Designing an antibody Fv against uroporphyrin-III methyltransferase

The target, uroporphyrin-III methyltransferase: MIIHCKRAYEAASAGDGQRFLVDRLWPRGVSREQLQAQWLKDVAPSTELRQWFDHRAERWDAFRQRYQQELAAHPQLLAPLRDALDAGPVTLVYGARDTEHNQAVALREYLLSHPRRTP

The starting binder, with heavy and light variable domains: VH: QLQLQESGPGLVKPSETLTLTCTVSGGSINDDVDQYVWIRQPPGKGLEWIGHIFPDEDDEYNPSLKSRVTVSVDTSKNQFSLKLNSVAATDTALYYCARDGFDKPDEYFDIWGQGTLVTVSS VL: QSALTQPASVSGSPGQSITISCTGTSSDDDDDLYFSWYQQHPGKAPELMIYKVNTRLSGVSDRFSGSKSGNTASLTISGLQAEDEADYYCSSDDDDDLEVFGGGTKLTVL

A model of the two together, with the target as the first chain:
Amino acid sequence: MIIHCKRAYEAASAGDGQRFLVDRLWPRGVSREQLQAQWLKDVAPSTELRQWFDHRAERWDAFRQRYQQELAAHPQLLAPLRDALDAGPVTLVYGARDTEHNQAVALREYLLSHPRRTP
Amino acid sequence: QLQLQESGPGLVKPSETLTLTCTVSGGSINDDVDQYVWIRQPPGKGLEWIGHIFPDEDDEYNPSLKSRVTVSVDTSKNQFSLKLNSVAATDTALYYCARDGFDKPDEYFDIWGQGTLVTVSS
Amino acid sequence: QSALTQPASVSGSPGQSITISCTGTSSDDDDDLYFSWYQQHPGKAPELMIYKVNTRLSGVSDRFSGSKSGNTASLTISGLQAEDEADYYCSSDDDDDLEVFGGGTKLTVL
Repeated sequence: MIIHCKRAYEAASAGDGQRFLVDRLWPRGVSREQLQAQWLKDVAPSTELRQWFDHRAERWDAFRQRYQQELAAHPQLLAPLRDALDAGPVTLVYGARDTEHNQAVALREYLLSHPRRTP
Repeated sequence: QLQLQESGPGLVKPSETLTLTCTVSGGSINDDVDQYVWIRQPPGKGLEWIGHIFPDEDDEYNPSLKSRVTVSVDTSKNQFSLKLNSVAATDTALYYCARDGFDKPDEYFDIWGQGTLVTVSS
Repeated sequence: QSALTQPASVSGSPGQSITISCTGTSSDDDDDLYFSWYQQHPGKAPELMIYKVNTRLSGVSDRFSGSKSGNTASLTISGLQAEDEADYYCSSDDDDDLEVFGGGTKLTVL
């Protein structure tokens, strides 16, 4: 399984595979043609969790655990990502400036640790 | 081009519910990049954000109003609405609806309706 | 934390430059807060003039410029004209996706 995380403001590249935007808000100033990603708005953290995290790195460990609990509670939302991973590389696109402490990183960790068992 | 128009009663009695509707023309409400916003301005005072909603009905509200306010969307009528419960004289204001488009800042900016005055009086 | 502070009024003479400040109460250095500026003439809806701190909408005069230093955004209007007399509001996107407005500044052109 190859899963990349990439900011929405970086150019798409051939190695990205299928691209998915995993944010509640569309990245300002990026057109649909520029982004080249399917918007998975419902996979993003809940509004309450995102507001609580507030991009504060000191809350990162708690945020990861709570977001992964949200993902585990709604496994059906991951189907597009899991189907795309069966076909090739996937890139999780996000808007945050912090490239290490964001929901795309936490989602990647979850997908790698919870693979689909069998077709 | 996109236009917004507020409609609703100009006069509401204390303790009743205010309902306003914003009709979108020249474009459609959809799951795209847009959010739809209610803002009010008491006479002679500043702007106060009430809340917003996305076409998928995810909503957020000003904490000071959260217990009394609901915003909703009806994509089939190309409308979104404000409901404010238990109104008082302090809810007298010009009420604006607005749209905030994110995907092309050069082409999608905040767009406001003309505003509609709502007076709360017995 | 969600309040933006603006002076209640500012004034200037035709041809002068003035600056309207907008200060948040508490923000970190790497704030993703984007400041916007709205102009409101009497009896009209507010109109967006500047977004992303310093980007003018198409059609807005280059006499209007925006800047930010720390948690303070500034709107500068150079070459004041009578038509600039209006109320000016700053706003920012909170981390909770709430739009927060300042209290507004009345600009008088003497």

The site includes a target loop running from Arg24 to Ser31, which presents hydrophobic Leu25 and Trp26 beside Arg28. Target Arg32, Lys41, Arg50 and Arg97 add further positive charge, among residues such as Trp39, Gln51, Asp54 and His55. Binder residues are labelled heavy or light, and numbering runs sequentially along each chain rather than by an antibody scheme.

Every structure and binding outcome here is a computed prediction, with no measured affinity behind it. Each variant is made from and compared with the incumbent, the best design so far.

1. Problem: Heavy Asp100 forms a salt bridge with target Arg28, while light Asp97 rests against target Leu25 and pairs with target Arg50. Do heavy Asp100→Thr and light Asp97→Thr together reduce the binder's affinity? Solution: Yes, predicted affinity decreases, and the starting design stays. The variant cannot be placed reliably on the target. Threonine is uncharged, so losing the arginine pairings is a likely cause, though neither edit can be blamed individually.

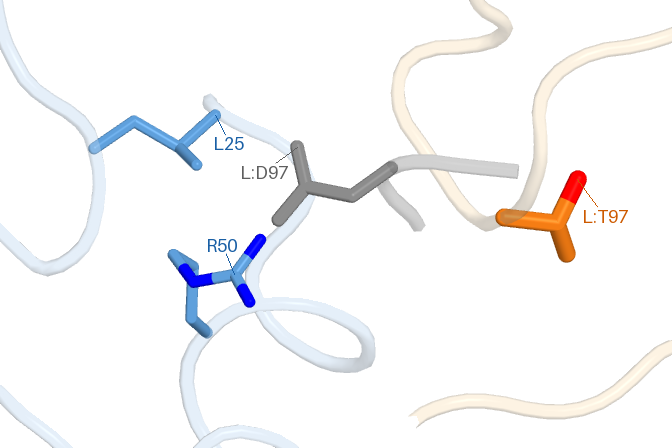
Light Asp97→Thr beside target Leu25 and Arg50, with the old side chain gray, the new one orange and target residues blue. These views use one predicted model apiece and draw its polar contacts as dashes; only those that persist from model to model count as bonds in the text.

2. Problem: Heavy Glu60, in CDR-H2, makes a salt bridge with target Arg50. Does the binder bind better with heavy Glu60→Lys? Solution: No, it is predicted to bind worse, and the edit is dropped. No dependable bound structure emerges, but the charge reversal probably turns attraction to the arginine into repulsion.

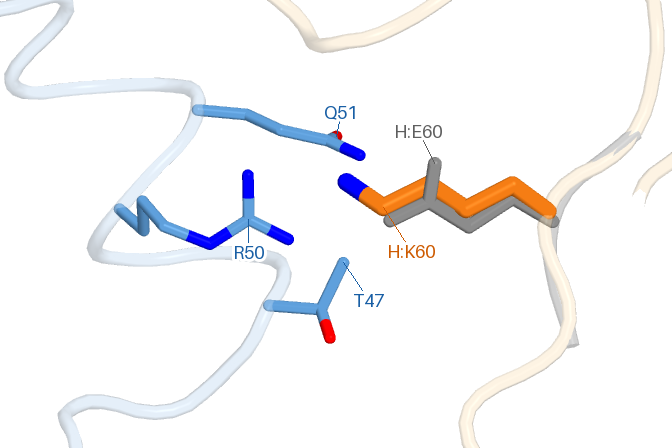
Heavy Glu60→Lys with target Thr47, Arg50 and Gln51.

3. Problem: Heavy Asp32 pairs with target Arg32, and light Asp95 only grazes target His55. Which direction does affinity move with heavy Asp32→Tyr and light Asp95→Lys? Solution: Downward, by prediction, so neither edit is kept. The new contacts are uncertain. Removing two acids and adding a base plausibly suits this positive surface poorly, but the edits' effects cannot be separated.

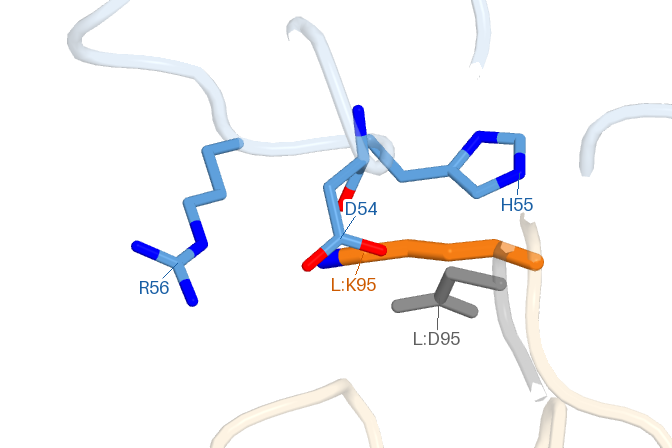
Light Asp95→Lys with target Asp54, His55 and Arg56.

4. Problem: Heavy Asp31, in CDR-H1, has no consistent contact with the target. How would you characterise the impact of heavy Asp31→Tyr on the bound state? Solution: The modelled bound state is destabilised, and the aspartate stays. The variant's placement is unclear, and no direct contact explains the result. A negative charge may help by attracting the basic site from a distance.

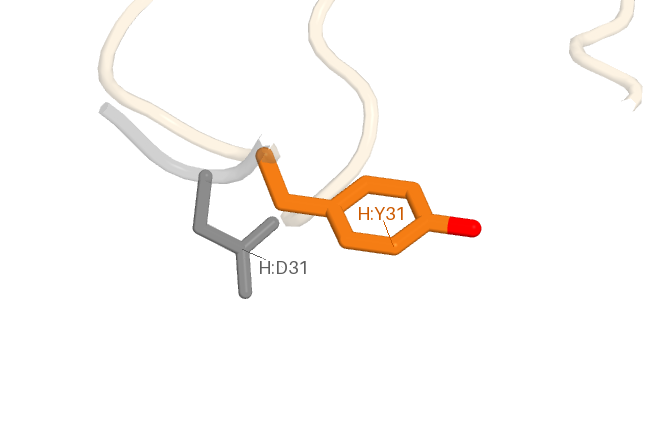
Heavy Asp31→Tyr, with no target residue near enough to draw.

5. Problem: Light Asp93, in CDR-L3, just brushes target Arg28. Is the light Asp93→Trp variant predicted to bind more strongly? Solution: No, it appears comparable, and the incumbent stands. The tryptophan lies against target Arg28, while light Asp95 gains contact with target Ala96 and a hydrogen bond to the backbone of target Arg97. However, heavy Phe102 loses its backbone hydrogen bond with target Gly29, heavy Asp103 leaves target Trp26, and heavy Pro105 leaves target Gly29. Gains in one loop seem to offset losses in another.

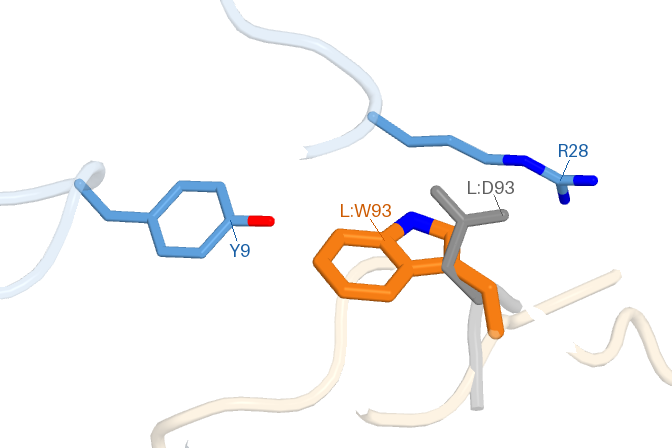
Light Asp93→Trp with target Tyr9 and Arg28.

6. Problem: Heavy Asp56, in CDR-H2, bridges to target Arg24 and Lys41, close to the like charge of target Asp42. Does heavy Asp56→Glu reduce affinity? Solution: Yes, computed affinity decreases, and the edit is discarded. There is no trustworthy structure to inspect. Since the charge is unchanged, the extra methylene may misalign the salt bridges or bring the carboxylate nearer target Asp42.

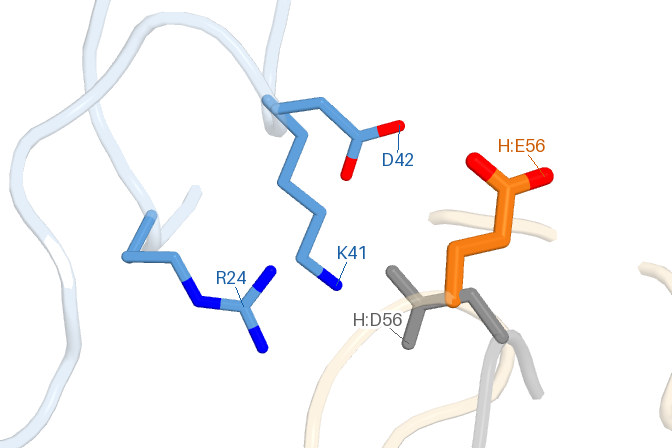
Heavy Asp56→Glu with target Arg24, Lys41 and Asp42.

7. Problem: Heavy Phe54 and light Asp97 both lean on target Leu25, and the latter also pairs with target Arg50. Does the binder bind better with heavy Phe54→Pro and light Asp97→Glu? Solution: No, the prediction is worse, and both edits are set aside. The bound arrangement is unresolved. Proline removes an aromatic surface and may distort CDR-H2, while glutamate may reach too far. Either or both could be responsible.

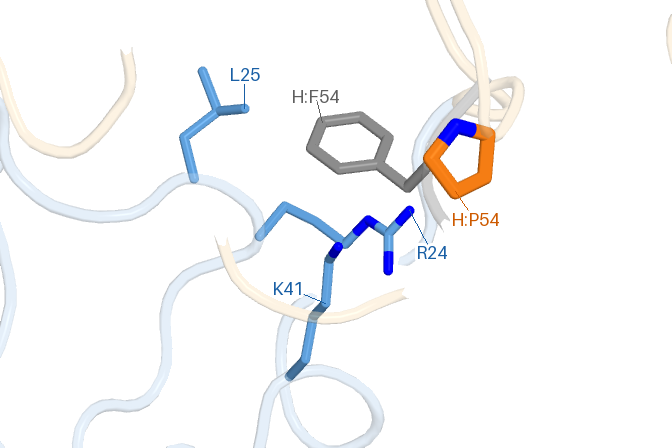
Heavy Phe54→Pro with target Arg24, Leu25 and Lys41.

8. Problem: Light Leu98, in CDR-L3, makes no lasting contact with the target. Which direction does affinity move with light Leu98→Arg? Solution: Upward, in the prediction, and this variant becomes the incumbent. The arginine forms a salt bridge with target Asp54. Nearby, light Asp93 gains a backbone hydrogen bond to target Arg97, and light Asp95 settles against target Ala96 and hydrogen-bonds to the target Arg97 backbone. A long, positive side chain apparently reaches an acid that leucine cannot use, perhaps steadying the whole loop.

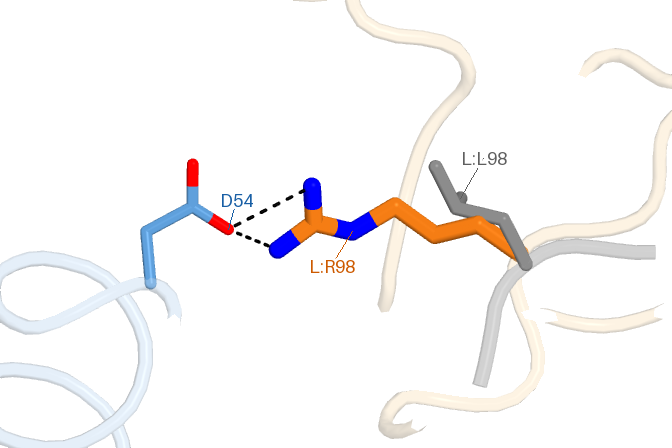
Light Leu98→Arg with target Asp54.

9. Problem: In the new incumbent's CDR-H3, heavy Phe102 lies along target Gly29, Val30 and Ser31, while heavy Glu107 has no regular target partner. How would you characterise the impact of heavy Phe102→Asn and heavy Glu107→Gly on the bound state? Solution: The modelled bound state is greatly stabilised, and both edits join light Arg98 in the incumbent. Heavy Asn102 nestles against target Trp26 and Arg28, hydrogen-bonds to that tryptophan's backbone, and shares a main-chain hydrogen bond with target Gly29. Heavy Gly107 only skims target Arg28. A small amide may suit this loop's exposed backbone better than a phenyl ring, and glycine may let CDR-H3 adjust, but the credit belongs to the pair.

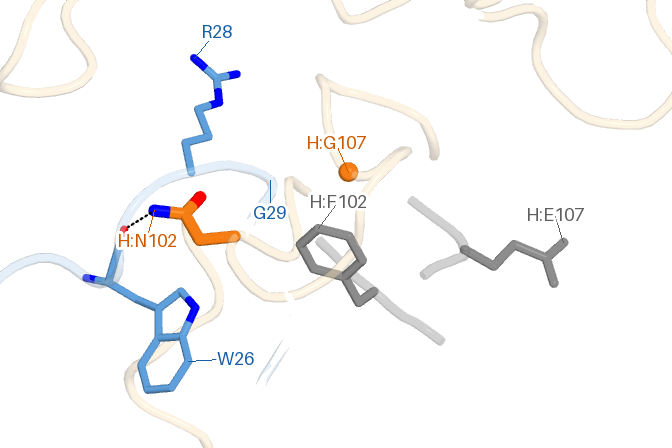
Heavy Phe102→Asn and heavy Glu107→Gly with target Trp26, Arg28 and Gly29.

10. Problem: Light Tyr34, in CDR-L1, does not consistently touch the target. Is the light Tyr34→Phe variant predicted to bind more strongly? Solution: No, it appears to bind far more weakly, so tyrosine stays. The phenylalanine contacts target Arg28 and Gly29, but heavy Asp32 loses a salt bridge with target Lys41, and heavy Asn102 loses its hydrogen bond to the target Trp26 backbone. Removing the hydroxyl may shift how the binder sits, trading valuable polar contacts for local packing.

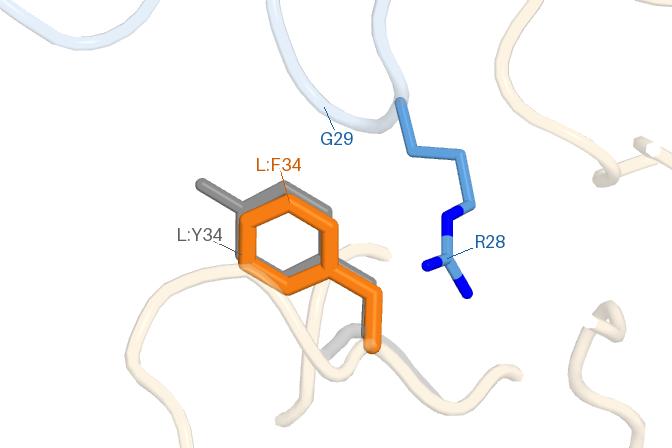
Light Tyr34→Phe with target Arg28 and Gly29.

11. Problem: Heavy Asp103, in CDR-H3, rests on target Trp26 and pairs with target Arg32, while light Tyr34 still lacks a steady target partner. Do heavy Asp103→Glu and light Tyr34→Phe together reduce affinity? Solution: Yes, predicted affinity falls sharply, and the incumbent holds. The variant has no convincing placement. The light edit is already damaging alone, so this pair reveals little about the heavy edit.

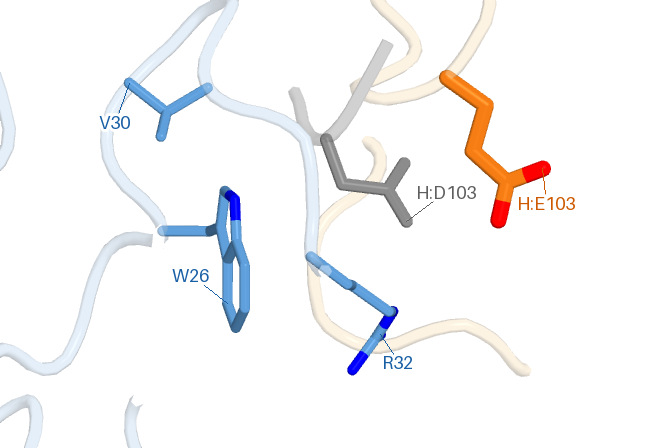
Heavy Asp103→Glu with target Trp26, Val30 and Arg32.

12. Problem: Heavy Gln35, in CDR-H1, makes only glancing contact with target Arg28. Does the binder bind better with heavy Gln35→Tyr? Solution: No, it is expected to bind far worse, and glutamine is retained. The new contacts cannot be assigned, and the faint old one hardly explains so large a drop. The bulky ring may crowd the target loop or neighbouring binder residues.

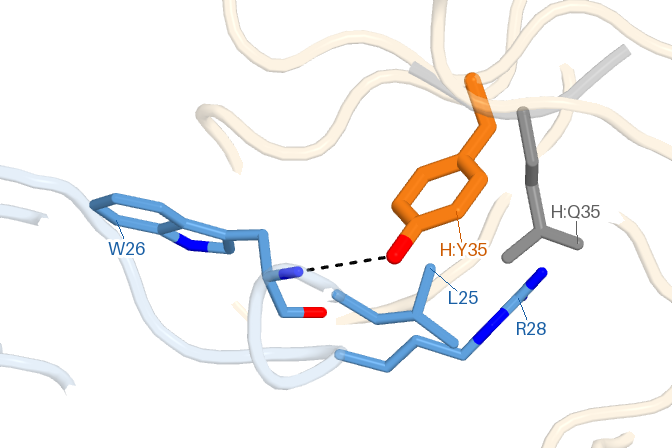
Heavy Gln35→Tyr with target Leu25, Trp26 and Arg28.

13. Problem: In the incumbent, heavy Asp31 now forms a salt bridge with target Arg32. Which direction does affinity move with heavy Asp31→Asn? Solution: Steeply downward, as computed, and the edit is dropped. The asparagine finds no stable target contact, and heavy Glu60 loses a hydrogen bond to target Gln51. Asparagine is similar in size but neutral, which suggests that charge matters here, as the earlier tyrosine variant also hints.

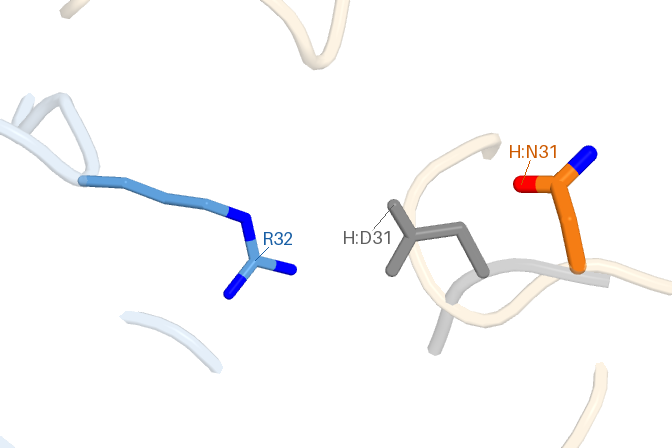
Heavy Asp31→Asn with target Arg32.

14. Problem: Heavy Asp103 still sits against target Trp26 and bridges to target Arg32. How would you characterise the impact of heavy Asp103→Glu alone on the bound state? Solution: The modelled bound state is strongly destabilised, and aspartate remains. The glutamate keeps only marginal contact with target Arg32. Heavy Asn102 loses its hydrogen bonds to target Trp26 and Gly29, and heavy Glu60 loses its bond to target Gln51. The longer side chain probably unseats this closely fitted stretch of CDR-H3.

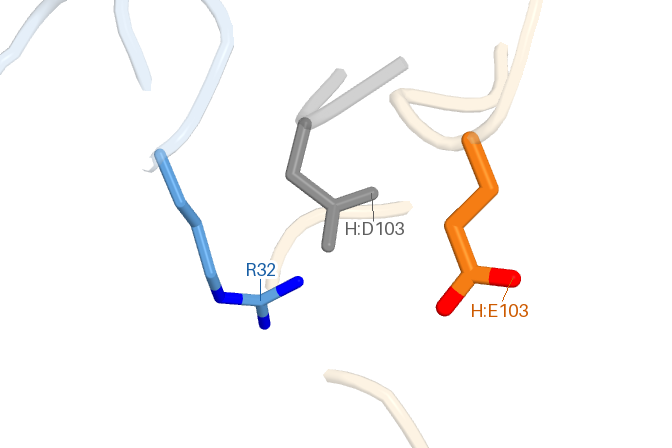
Heavy Asp103→Glu with target Arg32.

The best design overall is variant 9, carrying light Leu98→Arg, heavy Phe102→Asn and heavy Glu107→Gly. It is predicted to bind far better than the start, with moderate confidence in its modelled interface.

Its sequence: VH: QLQLQESGPGLVKPSETLTLTCTVSGGSINDDVDQYVWIRQPPGKGLEWIGHIFPDEDDEYNPSLKSRVTVSVDTSKNQFSLKLNSVAATDTALYYCARDGNDKPDGYFDIWGQGTLVTVSS VL: QSALTQPASVSGSPGQSITISCTGTSSDDDDDLYFSWYQQHPGKAPELMIYKVNTRLSGVSDRFSGSKSGNTASLTISGLQAEDEADYYCSSDDDDDREVFGGGTKLTVL

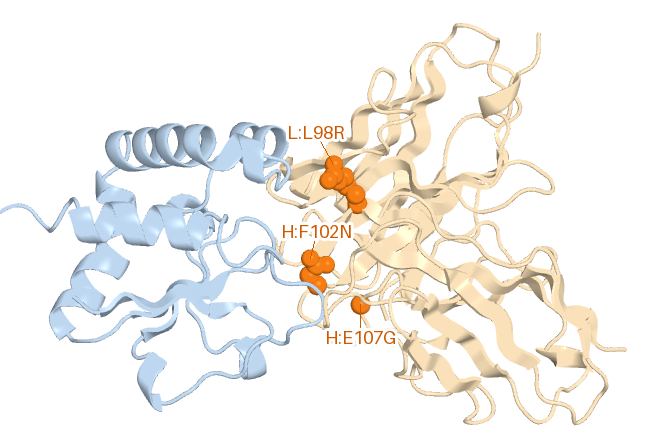
The final complex, with the target pale blue, the binder pale orange and side chains that differ from the start as orange spheres.

The predictions favor an acidic binder whose charges meet particular partners. Heavy Asp31 and Asp103 engage target Arg32, heavy Asp32 and Asp56 engage target Lys41, and heavy Asp56 and Asp58 engage target Arg24. Target Arg50 draws heavy Asp58, heavy Glu60 and light Asp96, while target Arg28 draws heavy Asp100, light Asp93 and light Glu99. Light Asp95 pairs with target Arg97. Opposite target Asp54, the preference reverses to a positive side chain, light Arg98.

Among these charges, hydrophobic heavy Phe54 covers target Leu25, and heavy Val33 covers target Trp26 and Trp39. Along the target loop's backbone, the predictions favor small, hydrogen-bonding heavy Asn102, accompanied by heavy Gly107. They disfavor neutralising heavy Asp31, reversing the charge of heavy Glu60, lengthening heavy Asp56 or Asp103, putting a bulky ring at heavy Gln35, and removing the hydroxyl of light Tyr34.